Target, the Fur family ferric uptake regulator of Leeuwenhoekiella palythoae: MNSSEHILLNSKLRPTAMRILIFSFLRKHRQALTITDIESEFQKVSRSTVLRTIKTFEKKGLIHAIIDDSKYLKYALNDPNQPEHQNHLHLNCLSCNHTYCMYNYTLPQISIPPRYHVKTTQILVKGICDICQIK

Starting binder, a 115-residue nanobody: QVQLVESGGGLVQAGGSLRLSCAASGFTIKNRYMYWYRQAPGKEREWVAAISSDGGTTEYADSVKGRFTISRDNAKNTVYLQMNSLKPEDTAVYYCYVAYPFDYWGQGTQVTVSA

Structure prediction before any mutation:
């Protein structure tokens, strides 16, 4: 009874061993992960295989890319109840440098001049995460 | 925030029936697999049943197959576990669970089946 297998089937993906392993790793961590983070967990899997798997998950709406202040894209799980939302709230922890996607939050209304066509909004909040606050 | 609240547990004699409910708040269950787990005293938590987002697929642990039925009402944001032909071995705290995006557990409801 692997929950990742059920999630993949529910998204109409064949739950290959590779897909289950990588998706389970993404679910195991609250922080967003880089491709290098995923590669480091699965040393016998090529970077190209990781990239293709992540692209497939993104296309199926299971994950999204996060741009924070770091050099590399990070990926976080989507909320399946908001598959078409274009707005994301993220916290970057100044202590551990992890970035977290905030689920089930309503973003504040942001006024943009009407001459611009907004496609997506990502709000990055910088602060101290709950884990680091207890240090 | 995300909350799962189980109810419907209690004391019942062997052969009896109970219906558990799990009310979800802070999210909607309609696009998610939902699960029941249980934990007997001194034992590890074990999976009991799963139901797909649309209710079209249900799965059961061998120990409960044919006796338990999982169902859902997405409009009420609630999952159910109908437990029939209860045995003393079914005595446990029963937990509602959802896995996506992360693991969320209810507080549990006690089911006690006396001989």
């Amino acid at each position: 009874m692997n929950s990742s297998e059920h999630i993949l089937l529910n998204s109409k993906l064949r739950p290959t061993a590779m897909r289950i392993l990588i998706f389970s790793f993404l679910r195991k961590h609250r922080q967003a992960l880089t491709i290098t983070d995923i590669e480091s967990e699965f040393q016998k899997v090529s970077r190209s295989t990781v990239l293709r798997t992540i692209k497939t998950f993104e296309k199926k709406g299971l994950i999204h890319a996060i741009i924070d202040d770091s050099k590399y894209l990070k990926y976080a799980l989507n909320d399946p109840n908001q598959p078409e939302h274009q707005n994301h709230l993220h916290l970057n922890c100044l202590s551990c440098n992890h970035t977290y996607c905030m689920y089930n939050y309503t973003l504040p209304q942001i006024s943009i001049p009407p001459r611009y066509h907004v496609k997506t909004t990502q709000i990055l909040v910088k602060g101290i995460c709950d884990i680091c606050q207890i240090k | 925030q995300v909350q799962l609240v189980e109810s419907g547990g209690g004391l019942v004699q062997a052969g009896g029936s109970l219906r558990l409910s799990c009310a979800a708040s802070g999210f909607t269950i309609k696009n998610r697999y939902m699960y029941w787990y249980r934990q007997a005293p001194g034992k590890e938590r074990e999976w009991v049943a799963a139901i797909s987002s649309d209710g079209g697929t249900t799965e059961y642990a061998d120990s409960v197959k044919g006796r338990f039925t999982i169902s859902r009402d997405n409009a009420k944001n609630t999952v159910y576990l109908q437990m029939n032909s209860l045995k003393p071995e079914d005595t446990a705290v029963y937990y509602c669970y959802v896995a996506y995006p992360f693991d969320y557990w209810g507080q549990g409801t006690q089911v006690t089946v006396s001989a």

The site combines helical target residues (including H6, I7, N10, F23 and R27), L77 on a strand, and loops carrying L62, N78 to Q82, Y103 and N104. The binder meets it mainly with its three variable loops, CDR1 to CDR3. Numbering runs sequentially along each chain and follows no antibody scheme.

All structures and effects on binding here are computed predictions, not measurements. Each candidate mutates the template, meaning the best design so far, and is compared with it. Residues belong to the binder unless marked as the target's.

## Candidate 1

R32H+F102W leaves the nanobody a weaker predicted binder. In the template, R32 in CDR1 forms a salt bridge with target D79, while F102 in CDR3 rests against target R27, R30, L77 and Y103. The variant cannot be placed reliably, and neither mutation can be blamed alone. The starting design remains the template.

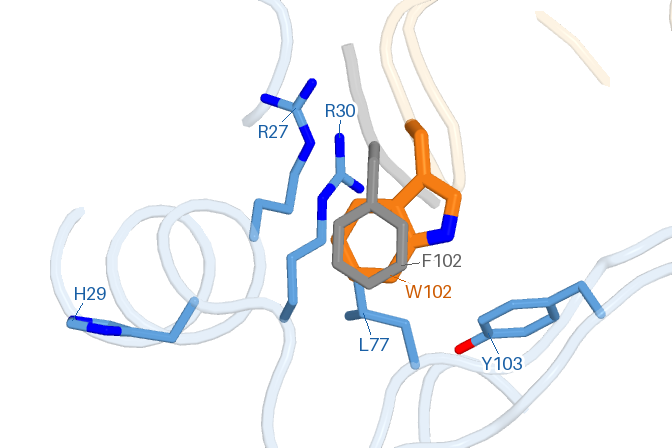
F102W is shown with the old side chain in gray, the new one in orange, and target R27, R30, L77 and Y103 in blue. These views use one predicted model apiece and draw its polar contacts as dashes; a bond that most other predictions lack is treated as absent in the text.

## Candidate 2

The binder bearing R32N is predicted to stick to the target better than the template. Arginine's salt bridge to target D79, hydrogen bond to target N81 and packing against target P80 give way to faint contact with target N10 and P80. S53 gains a backbone hydrogen bond to target N10, and Y97 loses its bond to target R27. The contacts alone do not explain the gain, though a shorter side chain may let the loops settle. R32N is carried forward.

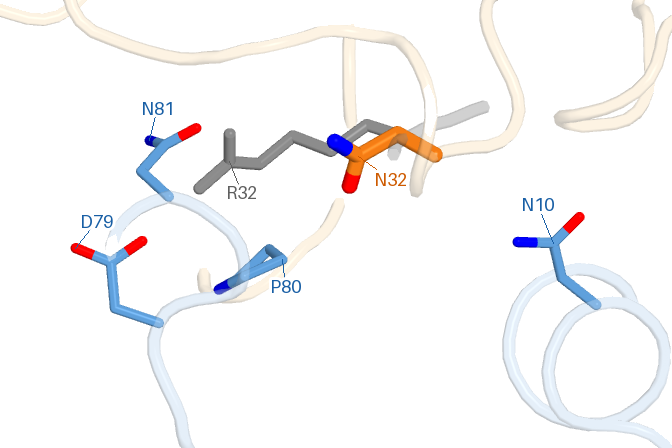
R32N is shown beside target N10, D79, P80 and N81.

## Candidate 3

All told, the Y35I+S52D variant is predicted to bind far more weakly. Y35 lies against target M1 and H6 and hydrogen-bonds to that histidine, while S52 in CDR2 grazes target N10. No dependable pose emerges. Isoleucine cannot supply the hydrogen bond and aspartate adds a charge, so either could be responsible.

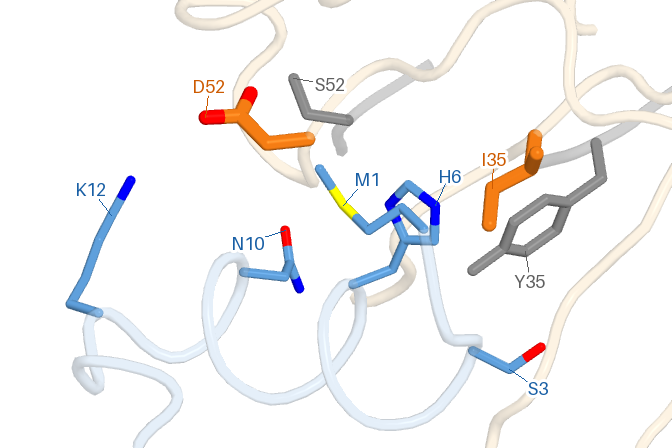
Y35I+S52D is shown with target M1, S3, H6, N10 and K12.

## Candidate 4

Computed binding by the G26T+D103L variant falls far behind the template's. G26 only brushes target N104, whereas D103 in CDR3 pairs with the positive charge of target R27. The variant's placement is uncertain, but losing that salt bridge to a neutral leucine is a plausible cause.

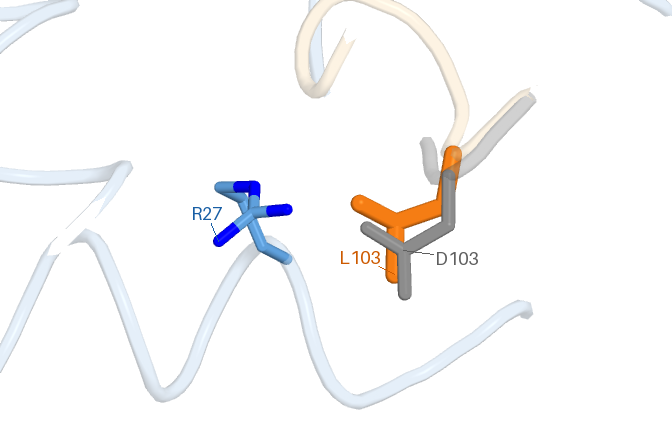
D103L is laid onto the template's pose beside target R27.

## Candidate 5

According to the prediction, Y33G+P101V makes the binder much worse at holding the target. Y33 in CDR1 covers target H6 and N10, and P101 in CDR3 meets target L77 and Y103. The new contacts cannot be read with confidence. Removing an aromatic ring and proline's backbone restraint together may loosen both loops.

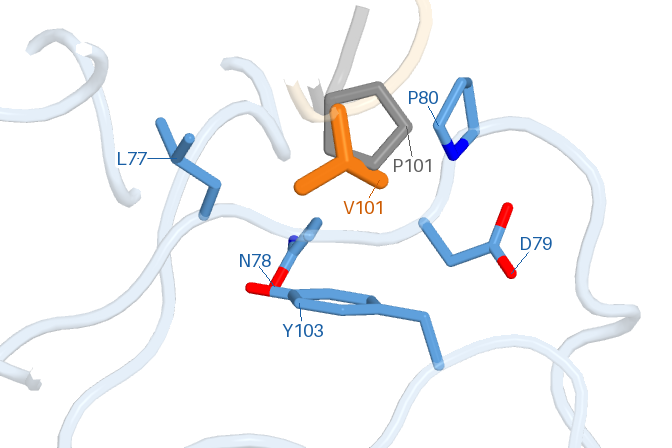
P101V is shown with target L77 to P80 and Y103.

## Candidate 6

F27Q+Y104F leaves the nanobody a stronger predicted binder. Where F27 leaned on target N81, Q27 hydrogen-bonds to target D79 and N104, suggesting that an amide suits this polar patch. T28 gains packing against target N81, and F102 loses contact with target L77. Binder position 104 makes no lasting contact before or after, so F27Q is the likelier contributor, though it is not isolated. Both mutations enter the template.

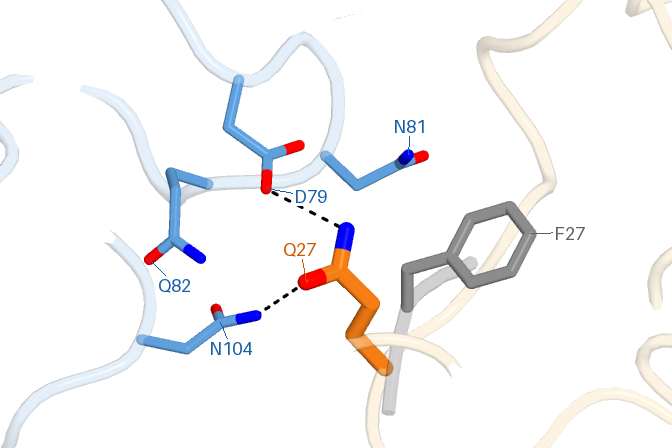
F27Q is shown among target D79, N81, Q82 and N104.

## Candidate 7

The binder bearing G26K+F102V is expected to stick better than the template. Position 26 in CDR1 has no stable target contact with either residue. V102 touches target Y103 as phenylalanine did, while P101 loses contact with target L77. A small hydrophobic side chain seems sufficient here, but the contacts do not account for the improvement. Both mutations are kept.

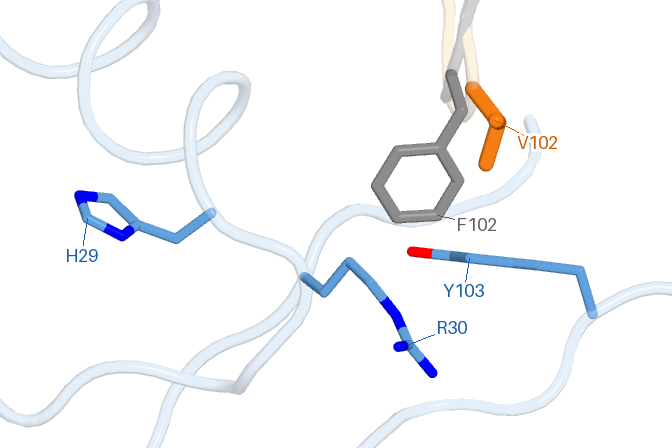
F102V is shown near target H29, R30 and Y103.

## Candidate 8

Overall, the N32L+Y33F variant is predicted to bind much more weakly. In the current template, N32 hydrogen-bonds to target N81, and Y33 sits against target H6 and N10. The variant finds no convincing pose. Both mutations remove polar groups, and leucine's inability to form a side-chain hydrogen bond may matter.

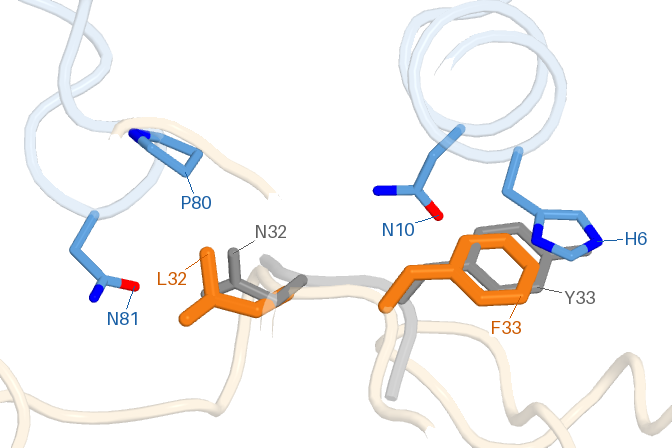
N32L+Y33F is shown with target H6, N10, P80 and N81.

## Candidate 9

Modelled binding by the Y33N+Y97F variant trails the template's by a wide margin. Y97 in CDR3 makes only glancing contact with target R27, so suspicion falls more on the loss of the Y33 ring from target H6 and N10. With paired mutations and no trustworthy pose, that remains an inference.

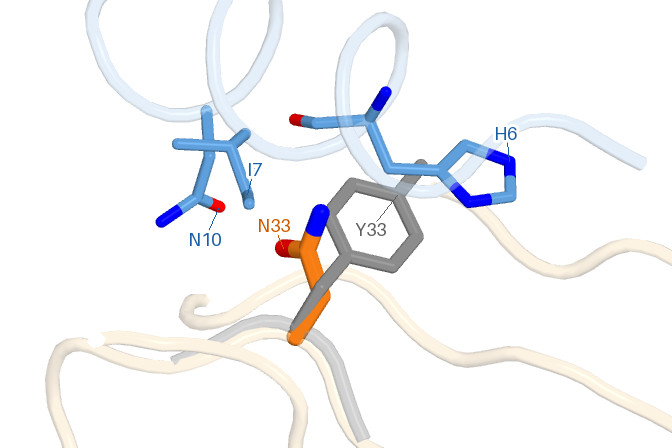
Y33N is laid onto the template's pose beside target H6, I7 and N10.

## Candidate 10

According to the prediction, N31L makes the binder worse at holding the target. This CDR1 position keeps its backbone hydrogen bonds to target N10 and N81, and its packing extends from target P80 to N81. However, asparagine's hydrogen bond to the backbone of target P80 disappears, and the added packing apparently fails to compensate.

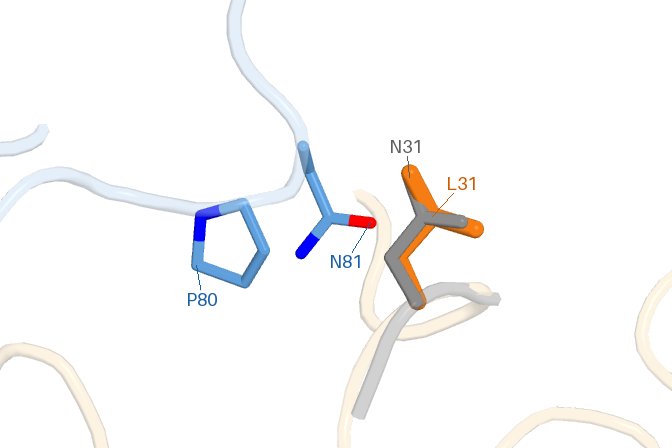
N31L is shown against target P80 and N81.

## Candidate 11

I29V+E59K leaves the nanobody a far weaker predicted binder. I29 scarcely reaches target N81, while E59 in CDR2 both lies against and hydrogen-bonds to target H6. The variant's pose is unresolved. Reversing the charge beside that histidine looks more disruptive than trimming isoleucine, although the two effects are not separated.

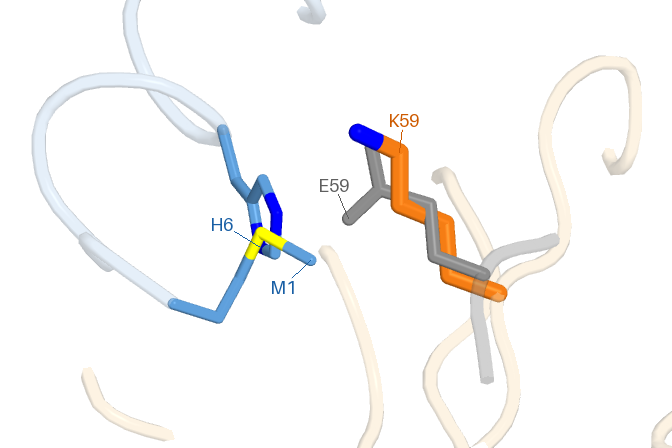
E59K is shown beside target M1 and H6.

## Candidate 12

The binder bearing N31Y+V102W is predicted to stick less well than the template. Y31 contacts target P80 and N81 but lacks the hydrogen bonds N31 made to them. W102 meets target N81 in place of target Y103. The Q27 bond to target D79 and the D103 salt bridge to target R27 also vanish, suggesting that the added bulk disturbs nearby polar pairs.

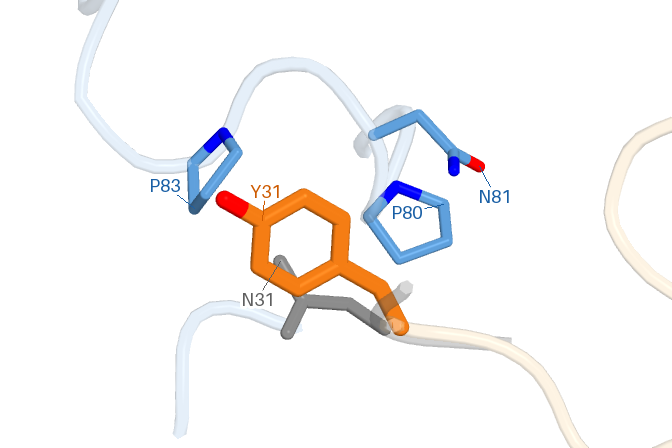
N31Y is shown with target P80, N81 and P83.

## Candidate 13

All told, the Y33I variant binds more weakly in the prediction. Isoleucine retains contact with target H6 and N10 and adds target I7, while N31 and P101 also gain packing. Yet N31 loses its backbone hydrogen bond to target N10, and E59 no longer rests on target H6. A branched side chain may support the surrounding geometry less well than tyrosine does.

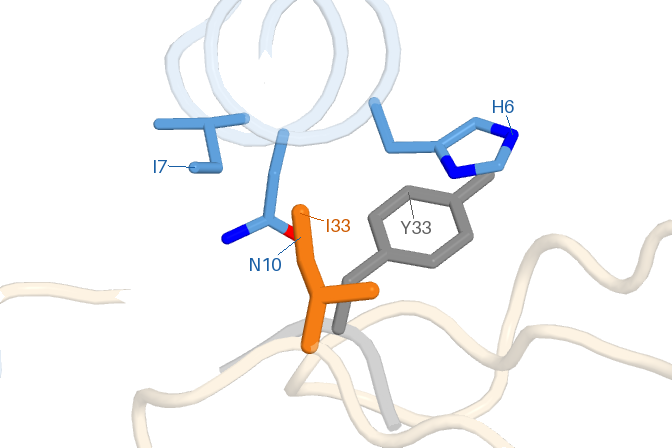
Y33I is shown against target H6, I7 and N10.

## Candidate 14

Predicted binding by the Y35F+Y100K variant lags far behind the template's. Y100 in CDR3 nestles among target I7, F23, L62, L77 and P80, hydrogen-bonding to the backbone of target L62 and N78. No reliable pose remains. Lysine probably suits this largely nonpolar pocket poorly, and Y35F also removes the hydroxyl available to bond with target H6.

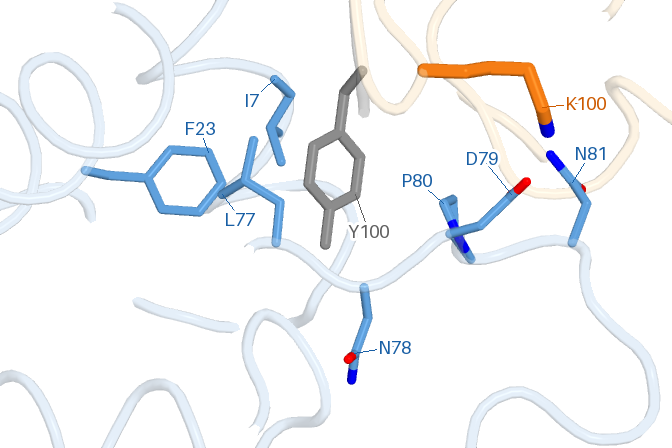
Y100K is laid onto the template's pose among target I7, F23, L77, N78 and P80.

## Candidate 15

By the prediction, I29R+E59Q makes the binder much worse at gripping the target. Arginine puts a long, charged group in CDR1 where isoleucine just skimmed target N81. Glutamine could still hydrogen-bond to target H6 but lacks glutamate's charge. With the placement unclear, either a disturbed loop or the lost charge could explain the drop.

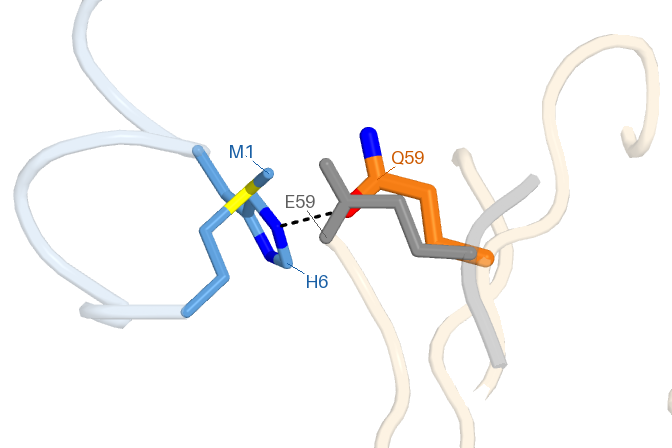
E59Q is shown near target M1 and H6.

## Candidate 16

N31L+P101W leaves the nanobody a much weaker predicted binder. In the template, N31 bonds to the backbone of target P80, and P101 fits against target D79 and Y103. N31L alone costs less and preserves a defined pose, which this pair lacks. That points to further harm from replacing compact proline with tryptophan.

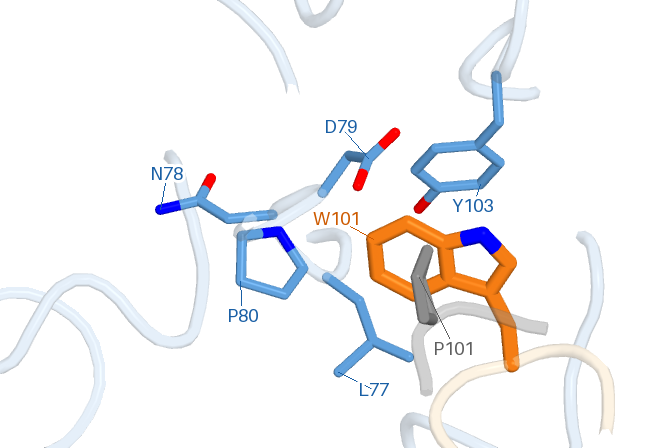
P101W is shown beside target L77 to P80 and Y103.

## Candidate 17

The binder bearing Y33F+Y100W is expected to stick worse than the template. Both new rings keep the packing partners of the old ones. W100 still hydrogen-bonds to the backbone of target N78 but loses the bond to target L62. That loss may explain the result, although the missing Y33 hydroxyl could contribute.

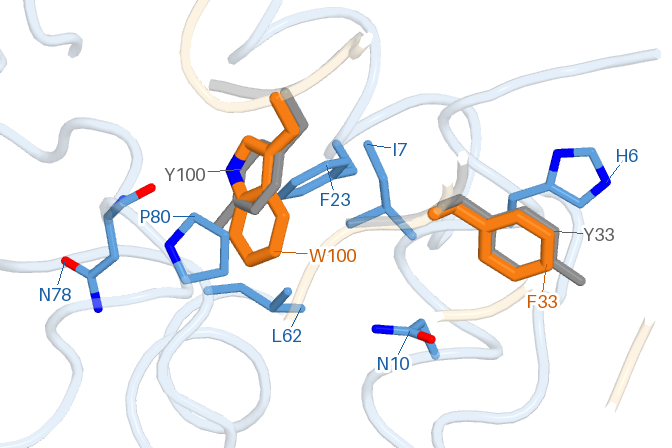
Y33F+Y100W is shown with target H6, I7, N10, F23, L62, N78 and P80.

## Final design

The best design is candidate 7: QVQLVESGGGLVQAGGSLRLSCAASKQTIKNNYMYWYRQAPGKEREWVAAISSDGGTTEYADSVKGRFTISRDNAKNTVYLQMNSLKPEDTAVYYCYVAYPVDFWGQGTQVTVSA

It carries G26K+F27Q+R32N+F102V+Y104F and is predicted to bind far better than the starting nanobody, with moderate confidence in the modelled interface.

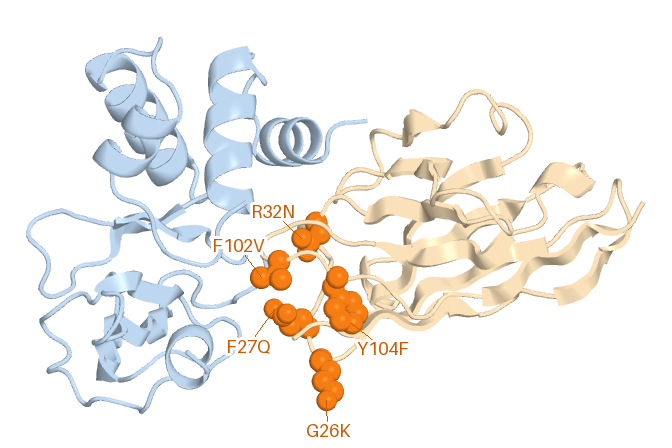
The final complex is shown with the target in pale blue, the binder in pale orange, and side chains that differ from the start as orange spheres.

## What the target wants

In CDR3, the predictions favor tyrosine at binder position 100, filling the pocket around target I7, F23 and L77 while bonding to the backbone of target L62 and N78. Beside it, they favor compact P101 and V102 against target Y103, and acidic D103 opposite target R27.

Along the target's first helix, the preferred set is Y33, Y35 and E59 around target H6, with S53 bonding to target N10. Facing target D79 to N81, the predictions favor neutral amides at binder positions 27, 31 and 32. Asparagine at 32 is preferred even over an arginine that makes a salt bridge.

The predictions disfavor trading hydrogen bonds for extra hydrophobic contact, placing tryptophan at binder positions 100 to 102, putting a charge in the tyrosine pocket, and removing the acids at 59 and 103. Only R32N, N31L and Y33I are tested alone, so the other preferences rest on paired mutations or modelled contacts and are less certain.